The target was an IrrE N-terminal-like domain-containing protein from Citricoccus.

Target sequence: MPERIAAALGIPVLAARLPINLAGVTDGSRIWVDDRLTEVERRCAIAHELVHIDAGHTHHQPPKIETWVRRQAAEWLIPWEALWRHRHVVNLHELADHLEVTHPVLLDRLHHLTDHQKHQLAEGLAP

Starting nanobody, numbered sequentially along the chain: QVQLQESGGGLVQPGGSLRLSCAASGTAFRRGRMGWYRQAPGKERELVASISFYGKAEYAESVEGRFTISRDNVKNTLYLQMNSLKPEDTAMYYCRDISRDSWGQGTQVTVSS

Backbone model:
């Protein structure tokens, strides 16, 4: 879905050999993704860079802004109803596979749950 | 350059409703985060609500539950549905393309008996 949204917005997504530990980058107009990514990693990288473009970012952002970007991307890639649907999956790597996201994206999603959402998930698992 | 035109402001009684519209002209491919801001006399301009191009909305606490931001990507139009209006909502309301830092001219909302 993120790649289809980039295409609909006229945002080129280009493959490139990026520095190690850099999955994607944007200049505000285009997205480059590392050519070694899996499909799931590419999906998550494109979503992350689209959040930057949505916010008008054209260069590196401070850590607090990057944390906000990761939260936005994780909430976009993992809607509440998807999390609720798979709430009984206990293994986090299996859960990430079902949600078609990377493990770090899943951790970002879980980290930013509200207390109310955490309570709902705990009750949904209770016998 | 994106041009933004607000409409739908006016005079309304407390408890009433208004729907603001913002027509964006120029280029549809540059659909970034859009927002509504307001400025009351003697106060600083403040964010009321914003919405991403993928549809995720965020609201100021003062309006949450009463206002709804939405966008129509076919018509390139941003909306603000304002319910349960209060005198403190009186302000000039501005449409903004946040990703490009572009502003409309504003539309006046006045909530008065």
């Amino acid at each position: 879905m993120p790649e289809r949204i980039a295409a609909a917005l006229g945002i080129p997504v280009l493959a490139a050999r990026l520095p190690i530990n850099l999955a994607g980058v944007t200049d505000g107009s285009r997205i480059w993704v590392d050519d070694r990514l899996t499909e799931v990693e590419r999906r998550c990288a494109i979503a992350h860079e689209l959040v930057h473009i949505d916010a008008g970012h054209t260069h590196h952002q401070p850590p607090k802004i990057e944390t906000w970007v990761r939260r936005q991307a994780a909430e976009w890639l993992i809607p509440w109803e998807a999390l609720w649907r798979h709430r009984h999956v206990v293994n986090l790597h299996e859960l990430a596979d079902h949600l078609e996201v990377t493990h770090p994206v899943l951790l970002d999603r879980l980290h930013h749950l509200t207390d109310h959402q955490k309570h709902q998930l705990a009750e949904g698992l209770a016998p | 350059q994106v041009q933004l035109q607000e409409s739908g402001g006016g005079l309304v009684q407390p408890g009433g409703s208004l729907r603001l519209s913002c027509a964006a002209s120029g280029t549809a491919f540059r659909r970034g985060r859009m927002g509504w801001y307001r400025q009351a006399p003697g106060k600083e301009r403040e964010l009321v609500a914003s919405i991403s191009f993928y549809g995720k909305a965020e609201y100021a606490e003062s309006v949450e539950g009463r206002f709804t931001i939405s966008r129509d990507n076919v018509k390139n139009t941003l909306y603000l549905q304002m319910n349960s209006l209060k005198p403190e909502d009186t302000a000039m309301y501005y449409c903004r393309d946040i990703s490009r830092d572009s502003w409309g001219q504003g539309t006046q909302v006045t909530v008065s008996s």

Nothing here was measured; all structures and outcomes are computed predictions.

## Mutant 1: S99N

Our calculations indicated that S99N, in the binder's CDR3, strongly disfavored complex formation. Ser99 had grazed target Ile53, Asp54, Ala55 and Gly56, whereas the mutant could not be placed reliably. The larger amide may not have fitted there. The starting nanobody remained the template.

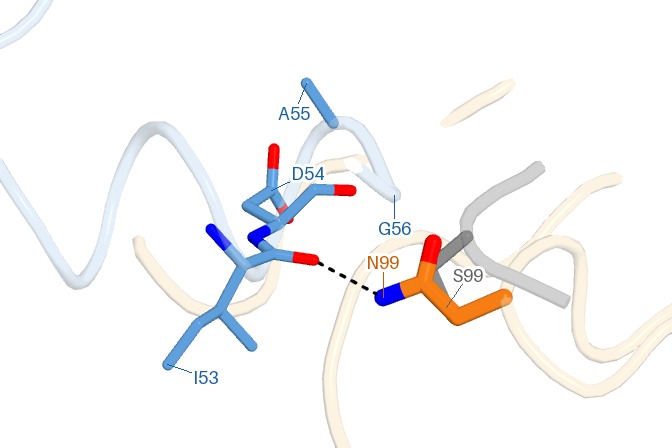
S99N beside target Ile53, Asp54, Ala55 and Gly56, with the old side chain gray, the new one orange and target residues blue. The close-ups each come from a single predicted structure, whose polar contacts are dashed; a bond that most other predictions lack is treated as absent in the text.

## Mutant 2: F29L, R31Y, Y54E

Should the binder carry F29L and R31Y in CDR1 and Y54E in CDR2, the prediction ran, its affinity would fall sharply. Phe29 had made no persistent contact, Arg31 had rested on target Leu9, and Tyr54 on target Val51 and Trp76. No credible complex emerged. A carboxylate would suit that hydrophobic patch poorly, although Y54E was not tested alone.

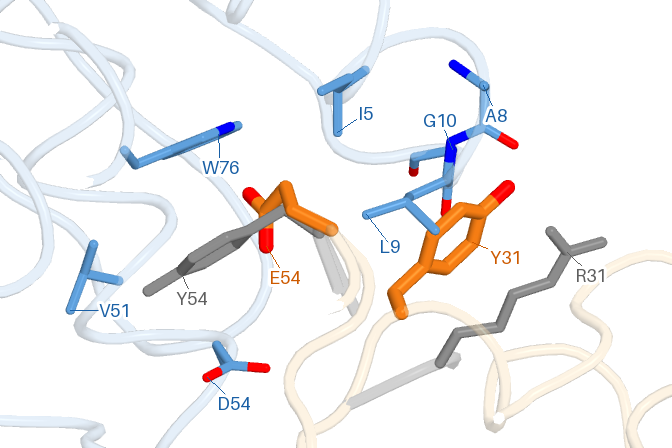
R31Y and Y54E overlaid on the template's pose, near target Leu9, Val51 and Trp76.

## Mutant 3: R30N, Y54K

R30N with Y54K made predicted binding far weaker. Arg30 in CDR1 had lacked a stable partner, while the ring against target Val51 and Trp76 again gave way to a charge, and again no dependable pose resulted. Since both charges fared badly, loss of the ring was a plausible common cause.

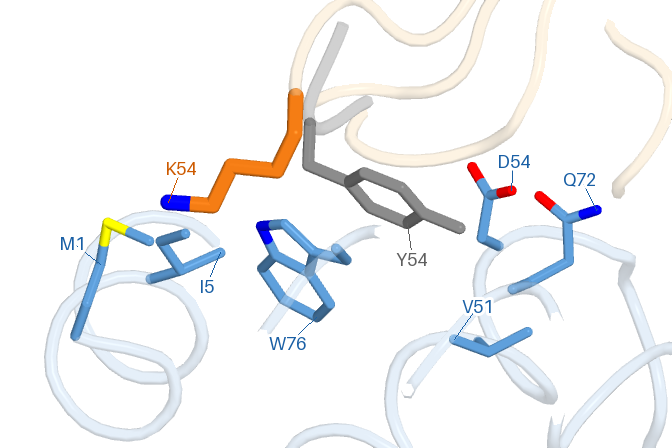
Y54K overlaid on the template's pose, near target Val51, Asp54 and Trp76.

## Mutant 4: S99A

The calculations indicated that S99A favored complex formation. Alanine brushed the same target stretch as serine, Ile53 to Gly56, and elsewhere binder Glu58 gained a salt bridge to target Arg71. A methyl group may have been easier to bury than a hydroxyl, which must shed water. This mutant became the template.

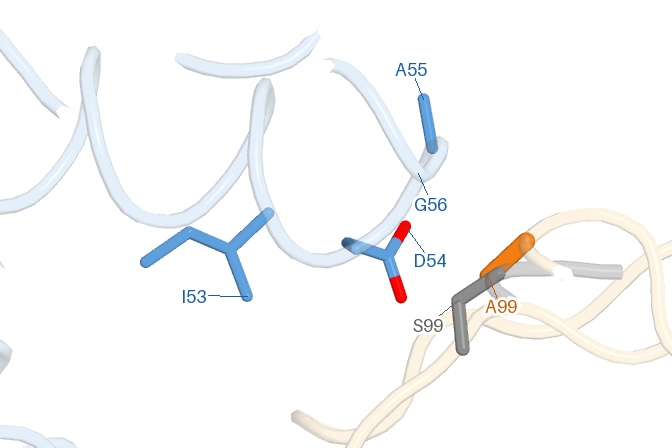
S99A beside target Ile53, Asp54, Ala55 and Gly56.

## Mutant 5: R31P, F53I

With R31P and F53I in the binder, affinity was predicted to rise. Arg31 had hydrogen bonded to the backbone of target Leu9 and Gly10 in the template; proline instead packed against Leu9 and Ile11. In CDR2, isoleucine lost phenylalanine's contact with target Ile5 but kept those with target Leu9, Leu50, Ile53 and Asp54, including the backbone hydrogen bond to Asp54.

Binder Arg30 gained a hydrogen bond to target Ser29, and binder Asn73 reached Leu9. Meanwhile, binder Arg33 left target Trp68, and binder Lys56 lost its hydrogen bond to target Gln72 and its packing against Glu75. Compact nonpolar side chains seemed to suit this aliphatic surface, though neither could be credited alone. Both were carried forward.

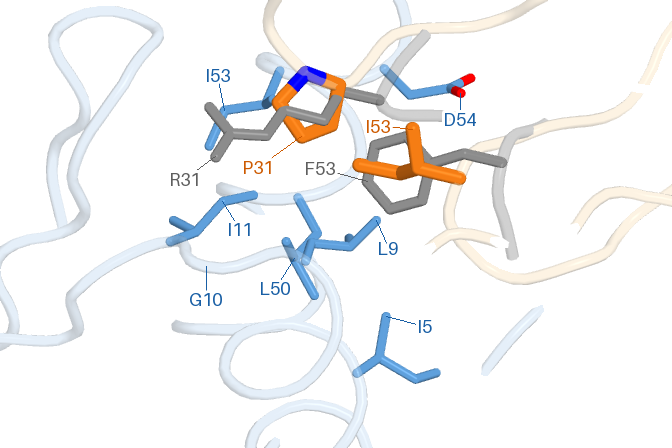
F53I and R31P with target Leu9, Ile11, Leu50, Ile53 and Asp54.

## Mutant 6: P31R, I53Y

P31R with I53Y made modelled binding much weaker. Arginine only skimmed the target, giving up proline's packing against Leu9 and Ile11. Tyrosine reached target Ile5 and hydrogen bonded to the Leu50 backbone, but no longer packed against target Leu50 or Ile53. The binder shifted, and its Tyr54 left target Val51. The contacts regained by binder Arg33 and Lys56 apparently did not compensate.

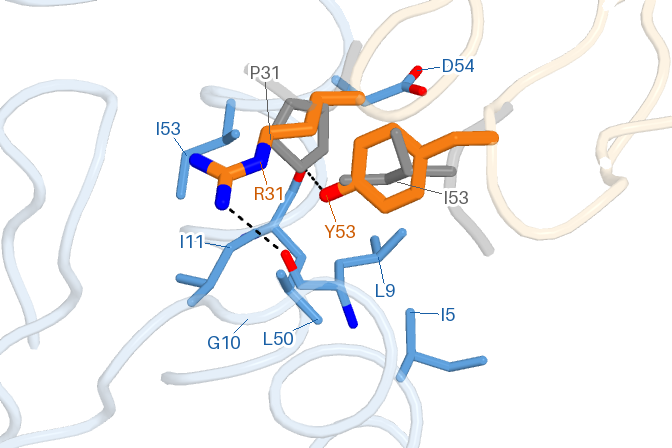
I53Y and P31R with target Ile5, Leu9, Ile11 and Leu50.

## Mutant 7: A28N, D101N

Our calculations indicated that A28N with D101N was roughly neutral toward complex formation. These positions, in CDR1 and CDR3 respectively, made no lasting target contact before or after. The template was unchanged.

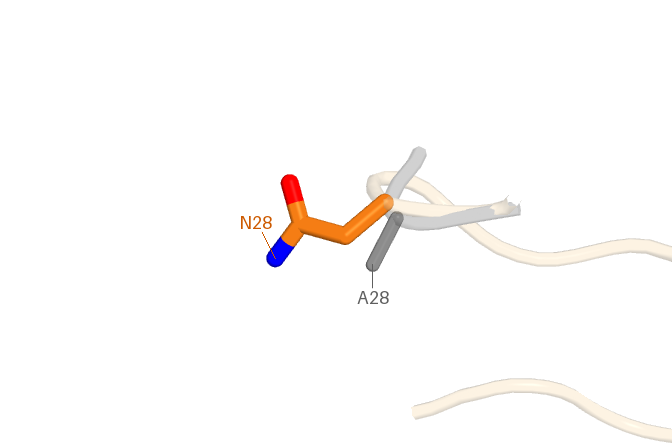
A28N, with no target residue close enough to draw.

## Mutant 8: M34K, E58D

Were the binder to carry M34K in CDR1 and E58D in CDR2, its computed affinity would fall. Neither position steadily touched the target in the template or the mutant. However, binder Arg30 lost its hydrogen bond to target Ser29, and binder Lys56 its salt bridge to target Glu75, suggesting an indirect effect.

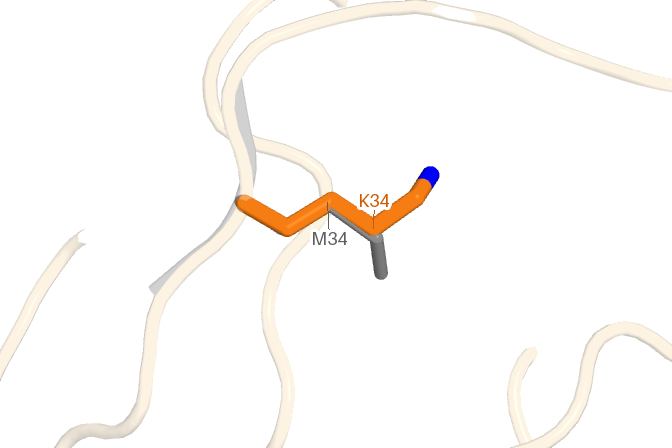
M34K, with no target residue near enough to show.

## Mutant 9: A99D

A99D made predicted binding far weaker. Alanine had lightly touched target Asp54, Ala55 and Gly56; with aspartate, no convincing pose was found. Repulsion from Asp54 may have contributed, but neutral asparagine had also fared badly, so size probably mattered too.

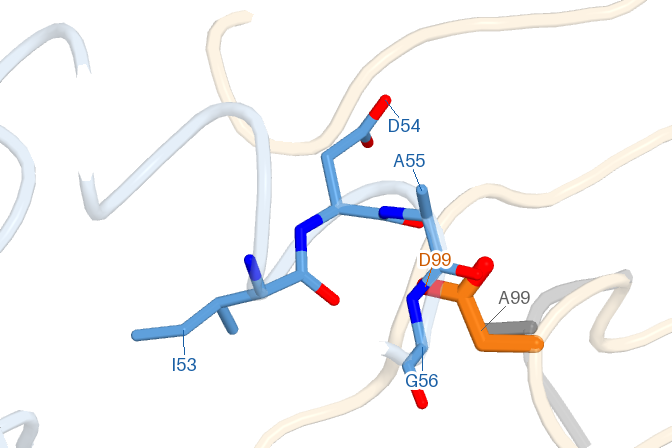
A99D overlaid on the template's pose, beside target Ile53 to Gly56.

## Mutant 10: F29S, M34K, A57I

The calculations indicated that F29S and M34K in CDR1, together with A57I in CDR2, favored complex formation. The contacts did not explain this, as none of these positions engaged the target consistently before or after. Binder Pro31 and Tyr54 even lost packing against target Leu9 and Ile5, respectively, and binder Lys56 lost its salt bridge to Glu75. All three substitutions entered the template, including M34K, which had been part of an unfavorable pair earlier.

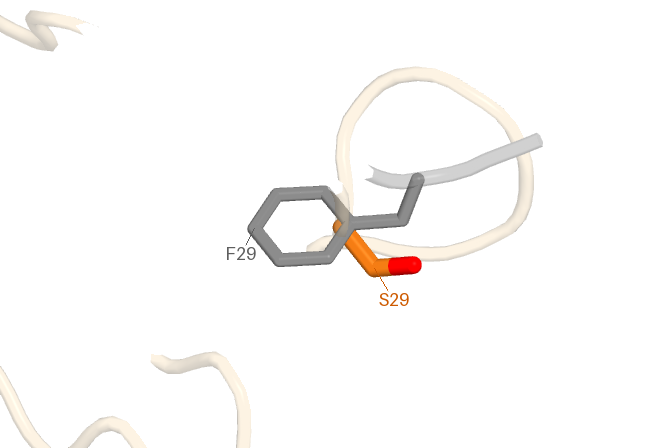
F29S, with no target residue within drawing range.

## Mutant 11: P31R, R33Y, Y54V

With P31R, R33Y and Y54V in the binder, affinity was expected to drop steeply. Pro31 had rested on target Ile11, Arg33 in CDR1 had formed a salt bridge with target Asp54, and Tyr54 had covered target Val51, Asp54 and Trp76. The mutant's placement was uncertain. Tyrosine lacks arginine's charge and valine lacks the ring's reach, so several losses may have combined.

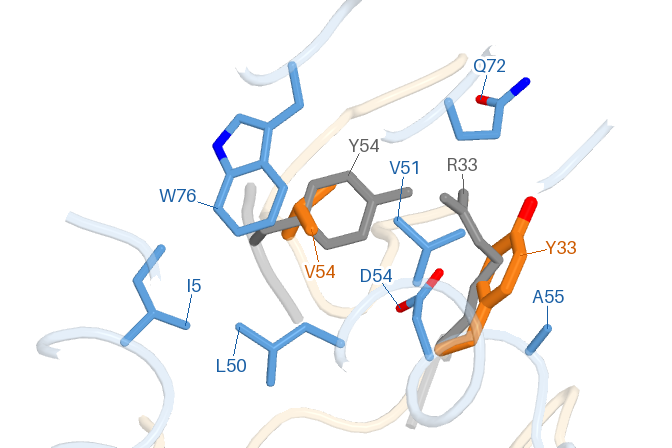
Y54V and R33Y overlaid on the template's pose, near target Val51, Asp54 and Trp76.

## Mutant 12: I53T

I53T made computed binding much weaker. Threonine kept the backbone hydrogen bond to target Asp54 and added another bond to it, but lost the packing against target Leu9, Leu50 and Ile53. Binder Tyr54 picked up target Ile5. This single substitution suggested that hydrophobic contact here was worth more than an extra hydrogen bond.

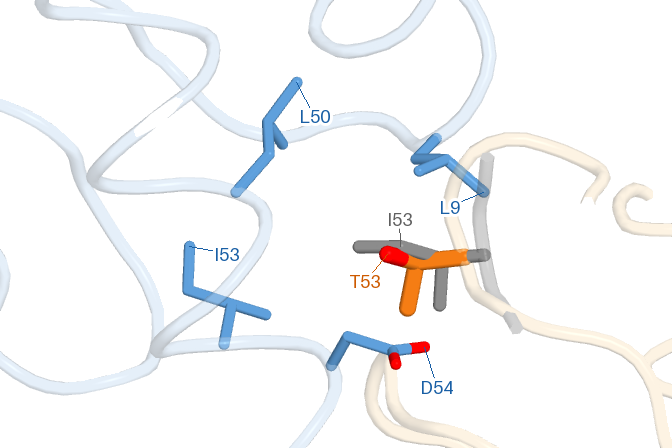
I53T with target Leu9, Leu50, Ile53 and Asp54.

## Mutant 13: E58K, A99S, R100E

Our calculations indicated that E58K, A99S and R100E together strongly disfavored complex formation. Neither charge reversal involved a stable target contact, serine grazed the same residues as alanine, and binder Pro31 and Asn73 even gained packing against target Leu9. The contacts thus explained little, although undoing the favorable S99A may have contributed.

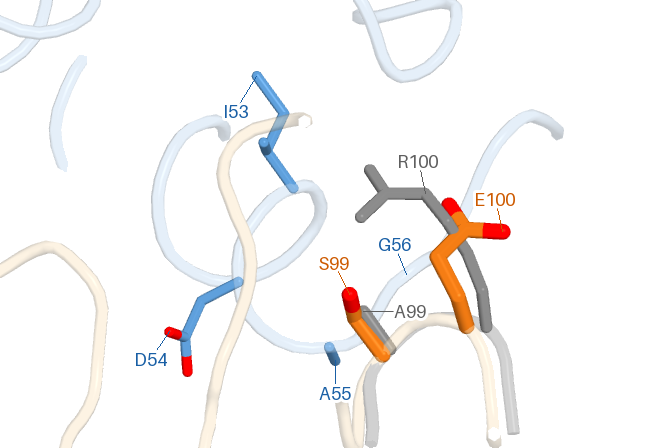
A99S and R100E with target Ile53 to Gly56.

## Mutant 14: Y54L, K56D, A99Y

Should the binder carry Y54L, K56D and A99Y, its predicted affinity would fall a long way. The substitutions removed the ring against target Val51 and Trp76 and the lysine bonded to target Gln72, while adding bulk beside target Ile53 to Gly56. No trustworthy pose remained, and any of the three could have been responsible.

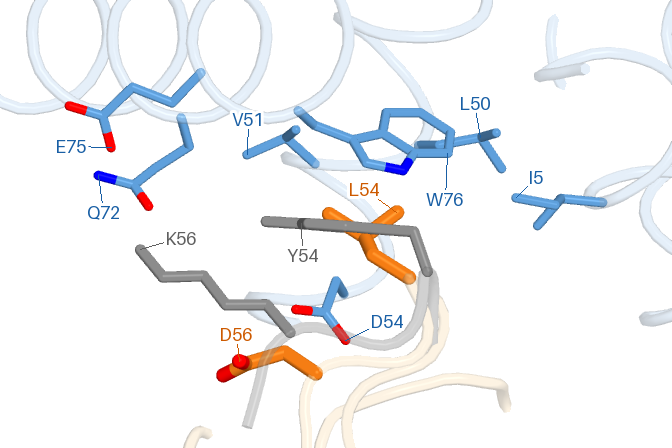
Y54L and K56D with target Val51, Gln72, Glu75 and Trp76.

## Mutant 15: P31K, G32S, S52Y

P31K and G32S in CDR1, with S52Y in CDR2, made modelled binding far weaker. Lys31 still lay against target Ile11, and Ser32 kept glycine's faint contact with target Asp54 but not Ile53. Tyr52 pressed on Asp54, which serine had only brushed, and binder Arg33 lost its salt bridge there. Crowding around that aspartate was a possible cause.

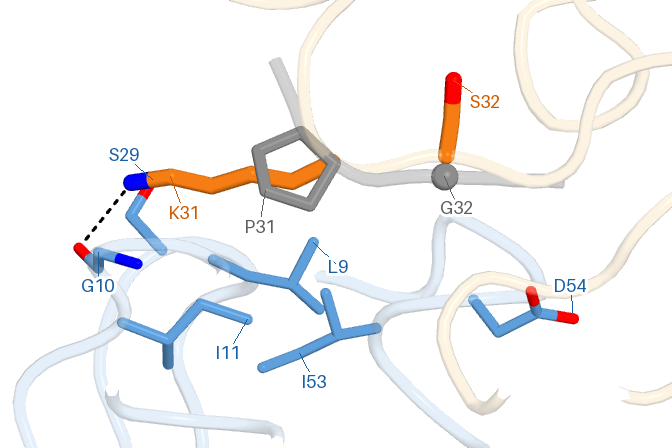
P31K and G32S with target Ile11, Ile53 and Asp54.

## Mutant 16: Y54H

The calculations indicated that Y54H disfavored complex formation. Histidine retained the contact with target Trp76 but lost Val51 and Asp54. Its smaller, more polar ring probably covered too little of the patch, and it was not kept.

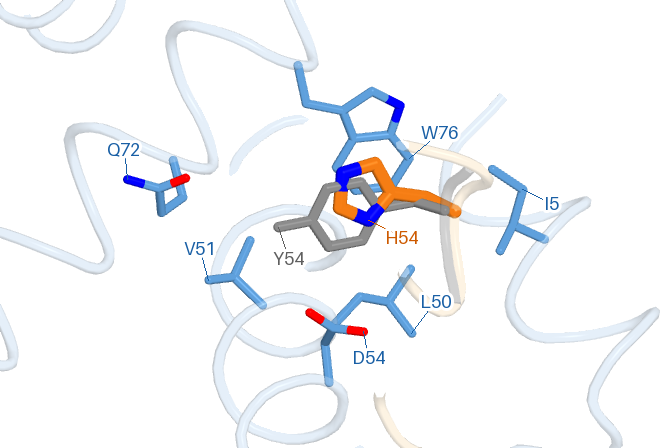
Y54H with target Val51, Asp54 and Trp76.

## The final design and what the predictions favored

Mutant 10 was the best overall, carrying F29S, R31P, M34K, F53I, A57I and S99A. It was predicted to bind far better than the starting nanobody, with a confidently modelled interface.

Final sequence: QVQLQESGGGLVQPGGSLRLSCAASGTASRPGRKGWYRQAPGKERELVASISIYGKIEYAESVEGRFTISRDNVKNTLYLQMNSLKPEDTAMYYCRDIARDSWGQGTQVTVSS

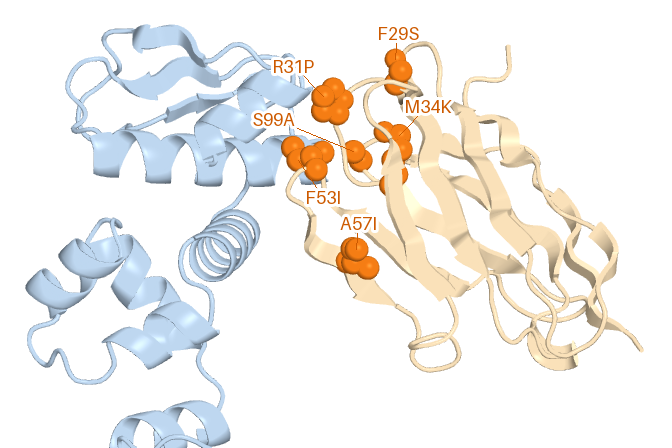
The final complex, with the target pale blue, the binder pale orange and side chains that differ from the start as orange spheres.

The predictions favored a binder that held target Asp54 while covering the hydrophobic surface nearby. Binder Arg33 supplied a salt bridge and backbone hydrogen bonds to that aspartate, and binder Lys56 hydrogen bonded to target Gln72, though neither was varied alone. Binder position 53 did best with a nonpolar side chain against target Leu9, Leu50 and Ile53, specifically isoleucine paired with a proline at 31 resting on target Ile11. Position 54 favored tyrosine's large ring across target Val51 and Trp76, and position 99 favored small, nonpolar alanine.

The predictions argued against a small polar residue at binder position 53, charged or smaller residues at 54, larger or more polar ones at 99 and, more tentatively, added bulk around target Asp54.